User: The target is a Streptococcus zinc ribbon domain protein.

Target sequence: MDKEEQLTQEHLGRVKAIDEAAWRCWDLQQEATKQTETLNEELCYFCRDLPGASLSQAIWALEDERDKLLAKIRQKENELEEARSEENKSYNQAVEELQEQQKKERRQEESLSMLKRRLDLSIAHVSFLGLQSDKSKGRFRCKECRYEWEAALDSVTGRKSCQQCGVSFEK

Starting minibinder: GMSEEELFEIIAEIIKLLIKLMKKAEDGEDSGFSMKKIIKAFEKLEDIAEDDKEFVLKALKLAKKAIKFFAKFYKEVKEI

Here is the predicted structure of the unmutated complex.
């Protein structure tokens, strides 16, 4: 599985978890509303023959507590929405950075391929072995005697002939 | 027995107690308070007429049901 696909699968998993939590919030809101209505009906029935003033206060306190519970659920929903937005931003940034790094690597490979072709067209009897840790230098090998040396890439091989065997590198 | 006004005030106090307990359940605090202990204590009282006693016990059991309901929902919201 390549790195971009792995990022996408991890993102989809986190979004799924957030969306499932949001559905649980919605389910809780429906259940809390229904159960509070049932409690109010039971309280009203239980107290149906009593004078109403203090009962009204008790019913209002229960409804106030229901509203506080629903507000907490809505607060959790807002937190989940913010988490979803932050996850989307984080994922988009990670994908963009990965794609830019891959583009940079491809351009470096293309530049090296073009350099090797220029060397092959202008130079005979020399193999290009790769870049050194100082990217301005390459390692070269004489095809005739297999002597190896380092040279700056802008001077091609740094020599017109092999230092060891004398073969000419000029075409 | 008790007058209707007295029974009504007991029910109002039970609802106020329920609100206090719901606040403690929201905060995750254990108050050491037990509705079960209150119900058992009230069942043992012999100074109150049986009809008044039965009425208050039903109100206490309703409050216990409400406390369990809100405690469950506060816990579930916190776990999301």
């Amino acid at each position: 599985m390549d790195k971009e696909e792995q990022l996408t699968q991890e993102h989809l998993g986190r979004v799924k978890a957030i969306d499932e939590a949001a559905w649980r919030c919605w389910d809780l809101q429906q259940e809390a509303t229904k159960q509070t209505e049932t409690l109010n009906e039971e309280l009203c029935y239980f107290c149906r023959d009593l004078p109403g003033a203090s009962l009204s206060q008790a019913i209002w306190a229960l409804e106030d507590e229901r509203d506080k519970l629903l507000a907490k659920i809505r607060q959790k929903e807002n937190e989940l929405e913010e988490a979803r937005s932050e996850e989307n931003k984080s994922y988009n940034q990670a994908v963009e950075e990965l794609q830019e790094q891959q583009k940079k690597e491809r351009r470096q490979e293309e530049s090296l391929s073009m350099l090797k072709r220029r060397l092959d067209l202008s130079i005979a009897h020399v193999s290009f072995l790769g870049l050194q840790s100082d990217k301005s230098k390459g390692r070269f090998r004489c095809k005739e005697c297999r002597y190896e040396w380092e040279a700056a890439l802008d001077s091609v091989t740094g020599r017109k002939s092999c230092q060891q065997c004398g073969v000419s590198f000029e075409k | 027995g008790m007058s209707e006004e007295e029974l009504f005030e007991i029910i109002a106090e039970i609802i106020k107690l329920l609100i206090k307990l719901m606040k403690k359940a929201e905060d995750g605090e254990d108050s050491g308070f037990s509705m079960k202990k209150i119900i058992k204590a009230f069942e043992k009282l012999e100074d109150i007429a049986e009809d008044d006693k039965e009425f208050v016990l039903k109100a206490l059991k309703l409050a216990k049901k409400a406390i369990k309901f809100f405690a469950k929902f506060y816990k579930e919201v916190k776990e999301i």

Model: All structures and binding outcomes here are model predictions, so experiments might show something different.

User: The first step is M22F/I39Q/A41V. Binder M22 touches target E65, while I39 and A41 lie off the interface in helix 2. Would this variant bind less well than the start?

Model: No, it is predicted to bind about as well, so the start remains the incumbent. F22 loses the E65 contact, which apparently matters little here.

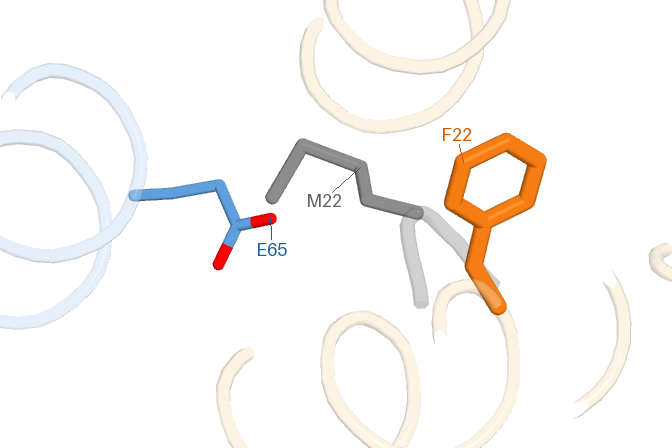
M22F near target E65, with the old side chain gray, the new one orange and the target blue. Here and below, any dashes link polar atoms that lie close in one sampled model; some don't hold up in repeat predictions, and the text doesn't count them.

User: Binder I11, in helix 1, meets target F46 and C47, and K58, in helix 3, also meets F46. What happens with I11V/K58E?

Model: Predicted binding stays level, and neither change is kept. The shorter V11 only grazes target F46, L50 and L55. E58 still meets F46, suggesting that this contact uses the side chain's carbons more than its charge.

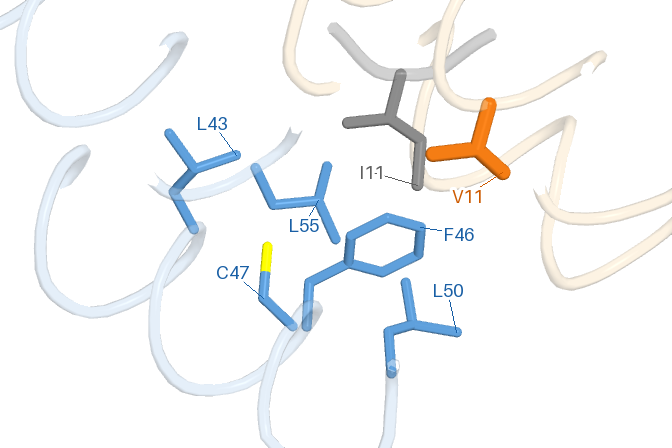
I11V among target F46, C47, L50 and L55.

User: Binder V77 rests against target K72 and I73. Could changing it alongside I11, in I11S/V77K, cost some grip?

Model: Yes, the predicted grip loosens greatly, leaving no reliable bound structure. Both changes make hydrophobic contacts polar, and lysine may repel target K72.

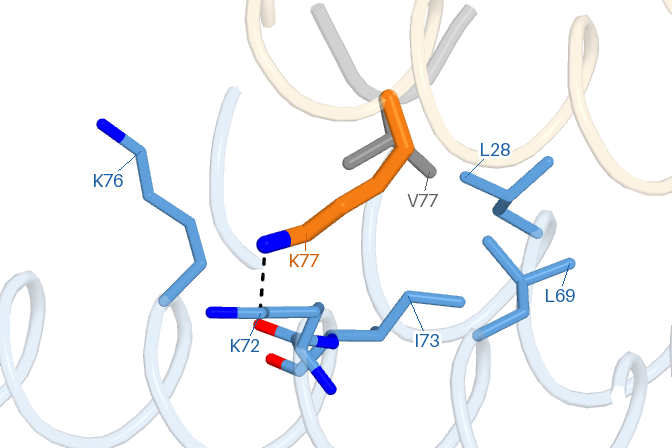
V77K near target K72, I73 and K76.

User: Binder K58 touches target F46, and E76 touches target L28 near the like-charged E31. Is K58F/E76D a gain, loss or wash?

Model: A predicted loss, with the binder's placement uncertain. The ring may crowd F46, or the shorter aspartate may miss L28.

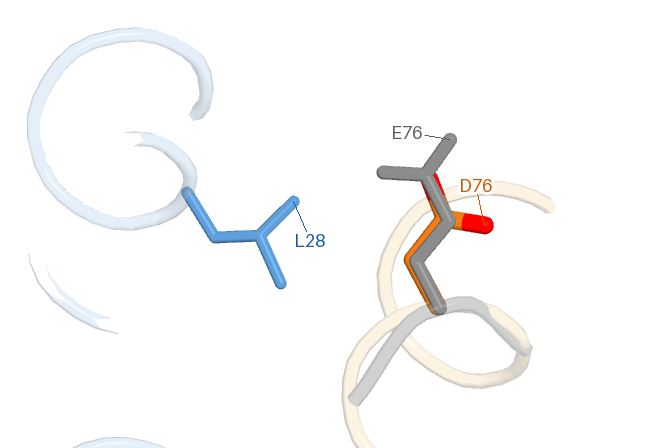
E76D beside target L28.

User: Binder A12 brushes target S54, and V77 meets target K72 and I73. Does A12S/V77M leave binding unchanged?

Model: No, computed binding goes down, and the new contacts are unresolved. Methionine may be too long, though serine could share the blame.

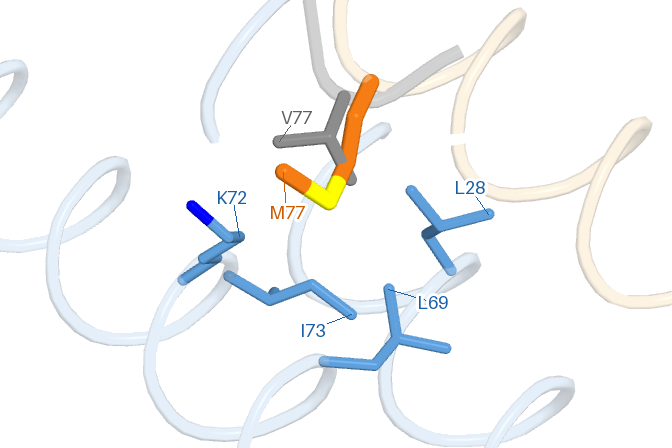
V77M near target L28, K72 and I73.

User: Binder M22 touches target E65, Y74 hydrogen-bonds to it, and the terminal I80 nestles among target A21, R24, C25, L28 and K76. Is the effect of M22N/Y74I/I80Q positive, negative or null?

Model: Strongly negative for predicted affinity, with no dependable complex. Losing I80's hydrophobic cover is one plausible cause, but the changes cannot be separated.

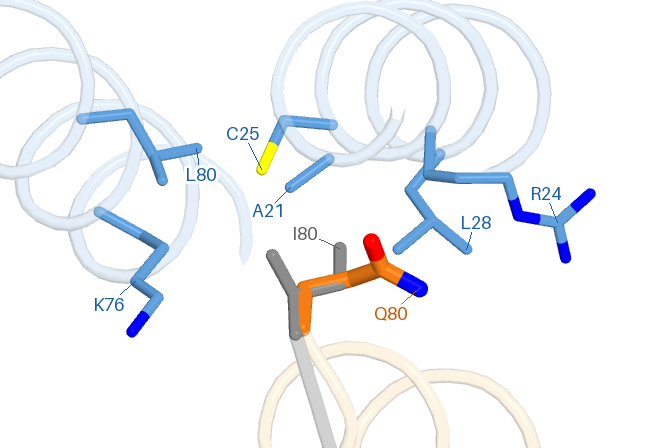
I80Q among target A21, R24, C25 and K76.

User: Binder F8 lies along target L50 and G52 through L55, A66 meets target L39, and F70 meets target L62, E65, R66 and L69. Would F8W/A66L/F70I bind less well than the incumbent?

Model: Yes, less well in the prediction, which cannot place it reliably. Extra bulk at 8 or 66 may crowd the interface, or removing the ring at 70 may leave a gap.

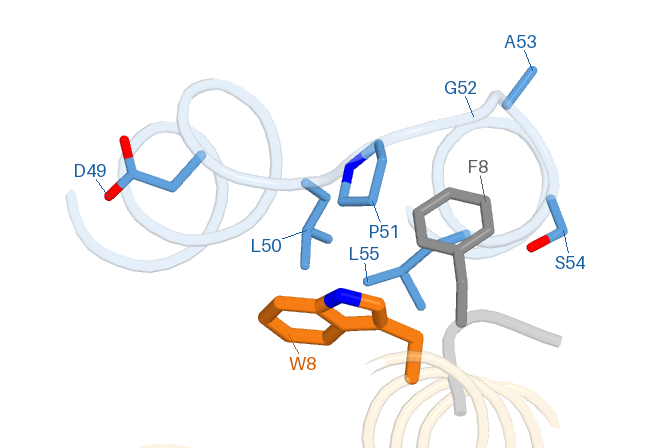
F8W beside target D49 through L55.

User: Binder E9 grazes target S54. F73 covers target L28, E31, A32, Q35 and L69, and Y74 meets target E65, L69 and K72. What happens with E9R/F73K/Y74L?

Model: Binding is expected to stay level, so the incumbent stands. R9 has no lasting partner. K73 retains L28 and L69 and takes over binder K72's salt bridge to E31, while L74 retains L69 and K72 without the E65 hydrogen bond. Their carbon chains may partly replace the rings.

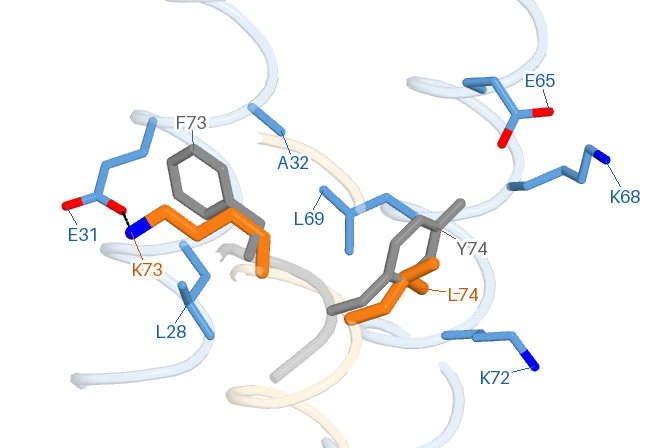
F73K/Y74L near target L28, E31, L69 and K72.

User: Binder E26 forms a salt bridge with target K72, and E76 touches target L28. Could E26W/E76Y cost some grip?

Model: Yes, the modelled grip loosens, and no trustworthy arrangement emerges. Removing the bridge or adding two bulky rings could be responsible.

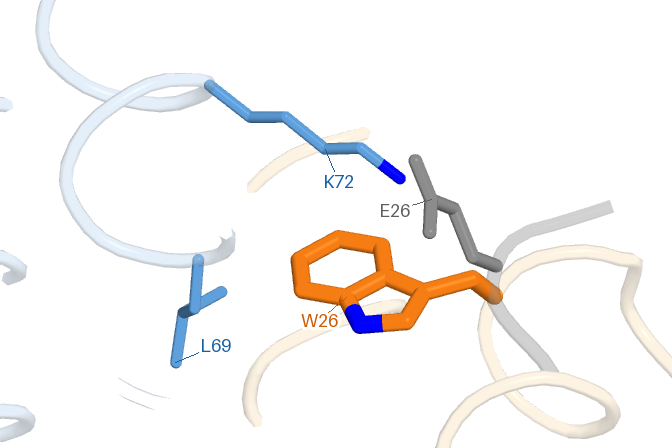
E26W near target L69 and K72.

User: Binder F8 lies against the target loop around G52, while E13 has no stable partner. Is F8S/E13K a gain, loss or wash?

Model: A large predicted gain, making this the incumbent. S8 only skims G52, K13 stays free, and binder F70 gains target T36. A smaller residue at the loop may let the helices settle better, although K13's charge could also suit the acidic target surface.

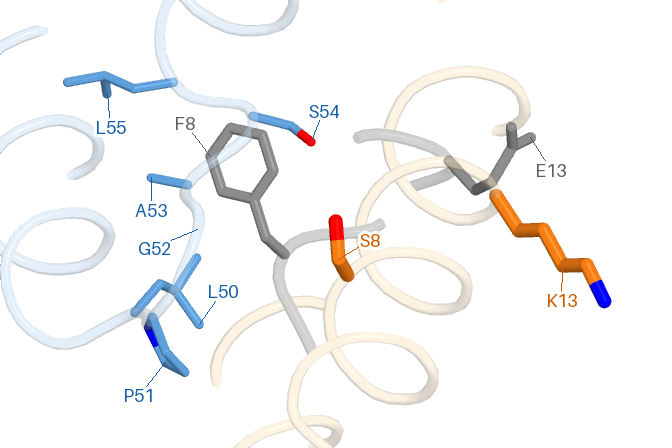
F8S/E13K with target L50 through L55.

User: In this incumbent, A12, K16 and K23 of helix 1 make no lasting target contacts. Does A12P/K16I/K23Q leave binding unchanged?

Model: No, predicted binding goes down. Yet I16 reaches target Q57, Q23 hydrogen-bonds to target E65, and P12 grazes target S54 and A58. Binder F70 loses target T36. Proline lacks the backbone hydrogen a helix needs, so distortion may outweigh the added contacts.

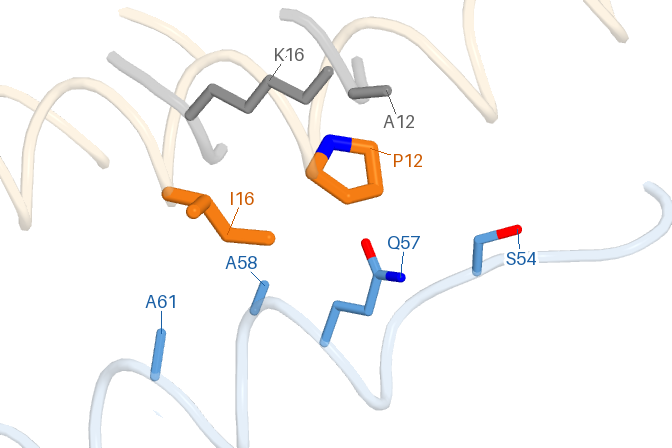
A12P/K16I near target S54, Q57 and A58.

User: Binder I11 now only brushes target L50, with K16 and K23 still unengaged. Is I11V/K16I/K23Q positive, negative or null for affinity?

Model: Positive in the prediction, and all three changes join the incumbent. V11 meets target L55, I16 meets target A58, and Q23 hydrogen-bonds to target E65. Binder S8, E9 and I15 gain target P51, S54 and L43 respectively, suggesting that helix 1 fits more closely along its length.

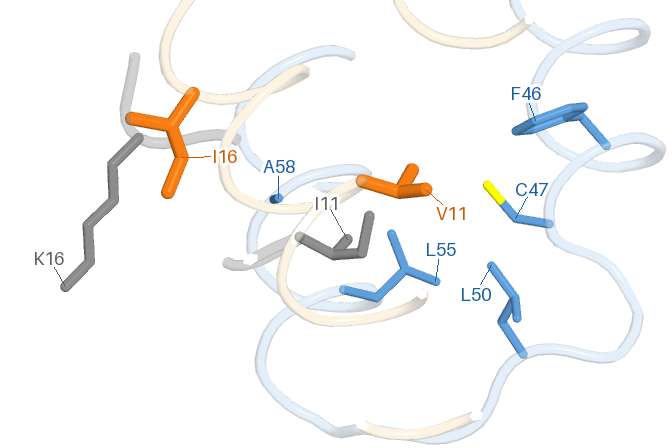
I11V/K16I near target L50, L55 and A58.

User: Binder A12 now contacts target S54 and L55, M22 contacts target L62 and E65, and F73 covers the patch around target A32. Would A12P/M22L/F73M bind less well?

Model: Yes, it is predicted to bind less well. P12 keeps only S54, L22 merely grazes E65, and M73 loses target Q35. Binder S8 and E9 lose their hydrogen bonds to the target, consistent with proline disturbing helix 1.

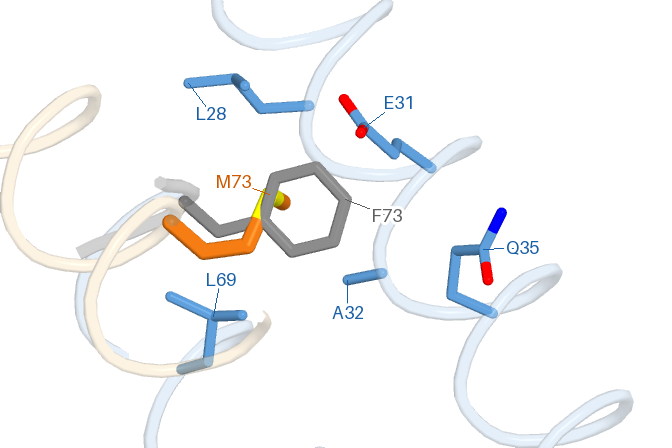
F73M among target L28, E31, A32, Q35 and L69.

User: Starting from those same contacts, what happens with just A12P/F73M?

Model: Predicted binding deteriorates sharply. P12 again loses target L55, M73 loses target Q35, and the same hydrogen bonds disappear. M22L is therefore unnecessary for the loss and may even soften it in this combination.

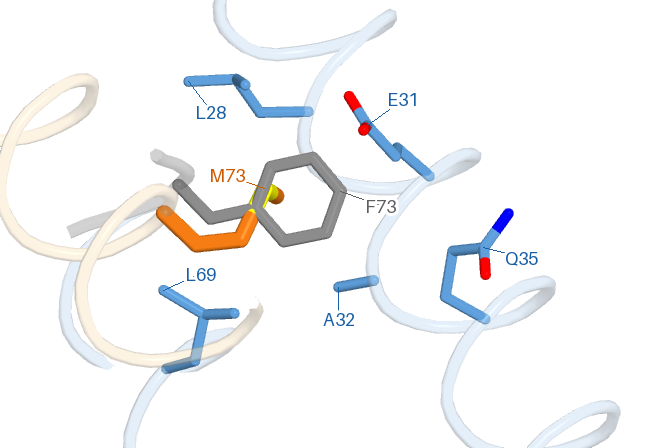
F73M beside target L28, A32 and Q35.

User: Binder I19 and M22 both touch target L62 and E65, with I19 also reaching target A61. Could I19L/M22L cost some grip?

Model: Yes, the computed grip loosens greatly. L19 keeps its partners, but L22 and binder I15 lose target L62. Given the previous comparison, isoleucine's shape at 19 may matter, though that change is not isolated.

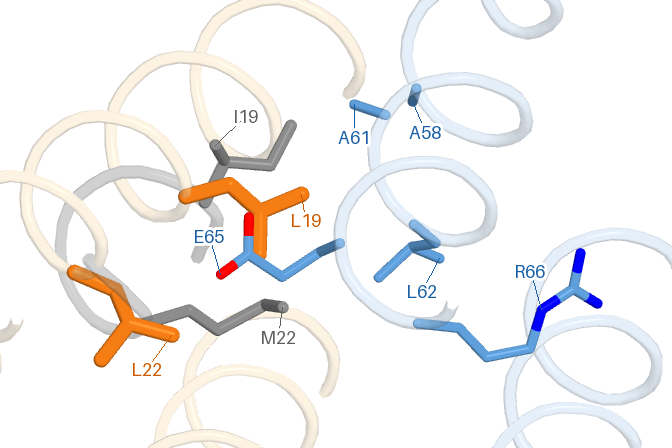
I19L/M22L near target A61, L62 and E65.

User: Binder E5 touches target P51, and binder K72 pairs with target E31. Is E5K/K72R a gain, loss or wash?

Model: A predicted wash, so the incumbent stays. R72 preserves the salt bridge, as its charge would suggest, while K5 just skims P51. Binder E9's hydrogen bond to target S54 disappears, so that bond alone probably doesn't explain the earlier losses.

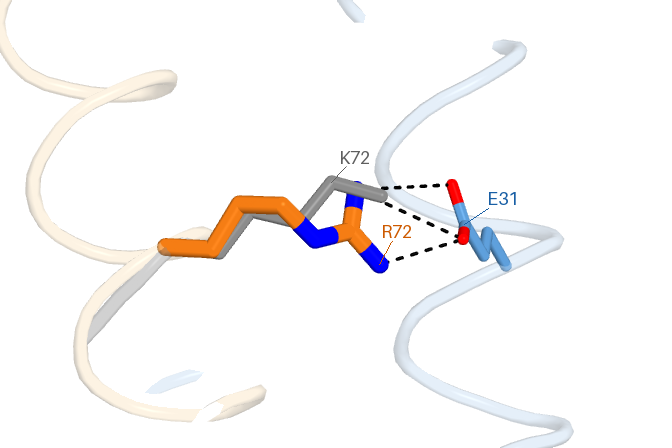
K72R beside target E31.

User: Binder E4 touches target P51, and A12 meets target S54 and L55. Does E4K/A12P leave binding unchanged?

Model: No, predicted binding falls steeply. K4 disengages, P12 keeps only S54, and binder V11 and I15 lose target L55 and L62 respectively. Every variant containing A12P fares worse, which implicates proline, although it never appears alone.

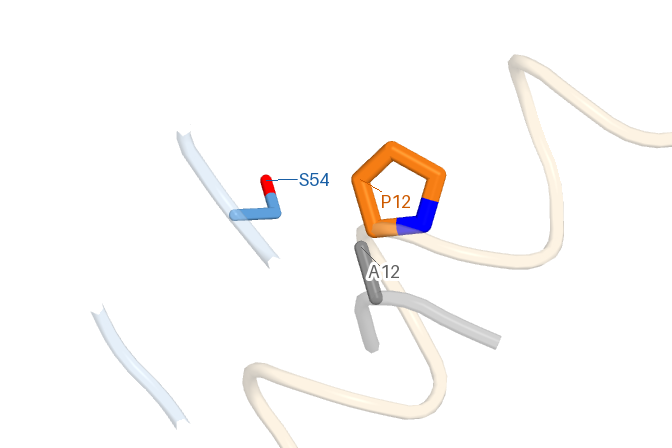
A12P near target S54, with the old binder overlaid on the new pose.

User: Which design is best overall?

Model: The one carrying F8S/I11V/E13K/K16I/K23Q, predicted to bind far better than the start.

Final sequence: GMSEEELSEIVAKIIILLIKLMQKAEDGEDSGFSMKKIIKAFEKLEDIAEDDKEFVLKALKLAKKAIKFFAKFYKEVKEI

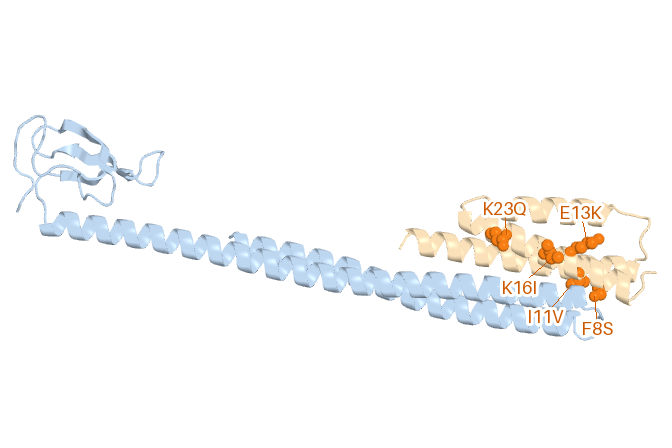
The final complex, with the target pale blue, the binder pale orange and the changed side chains as orange spheres.

User: What does this target want from a binder?

Model: The predictions favor two helices laying hydrophobic side chains along its helical surface. In helix 1, small S8 hydrogen-bonds to the backbone of target P51, and compact V11 and A12 meet target L55. Binder I15, I16, L18, I19 and M22 cover the region around target A58 and L62.

In helix 3, binder F55 and A59 meet target F46, while binder L62, A66 and F69 meet target L39. Binder F70, F73 and Y74 surround target L69, though 73 and 74 tolerate lysine and leucine in one combination. Branched, nonpolar V77 and I80 complete that end. Polar partners accompany this core: binder Q23, E26, K65 and K72 pair with target E65, K72, E42 and E31 respectively.

The predictions disfavor proline at 12, leucines at 19 and 22 together, long side chains at 77, and combinations that put tryptophan at 8 or 26, replace E76 or make 80 polar. Each warning is an inference from changes made together.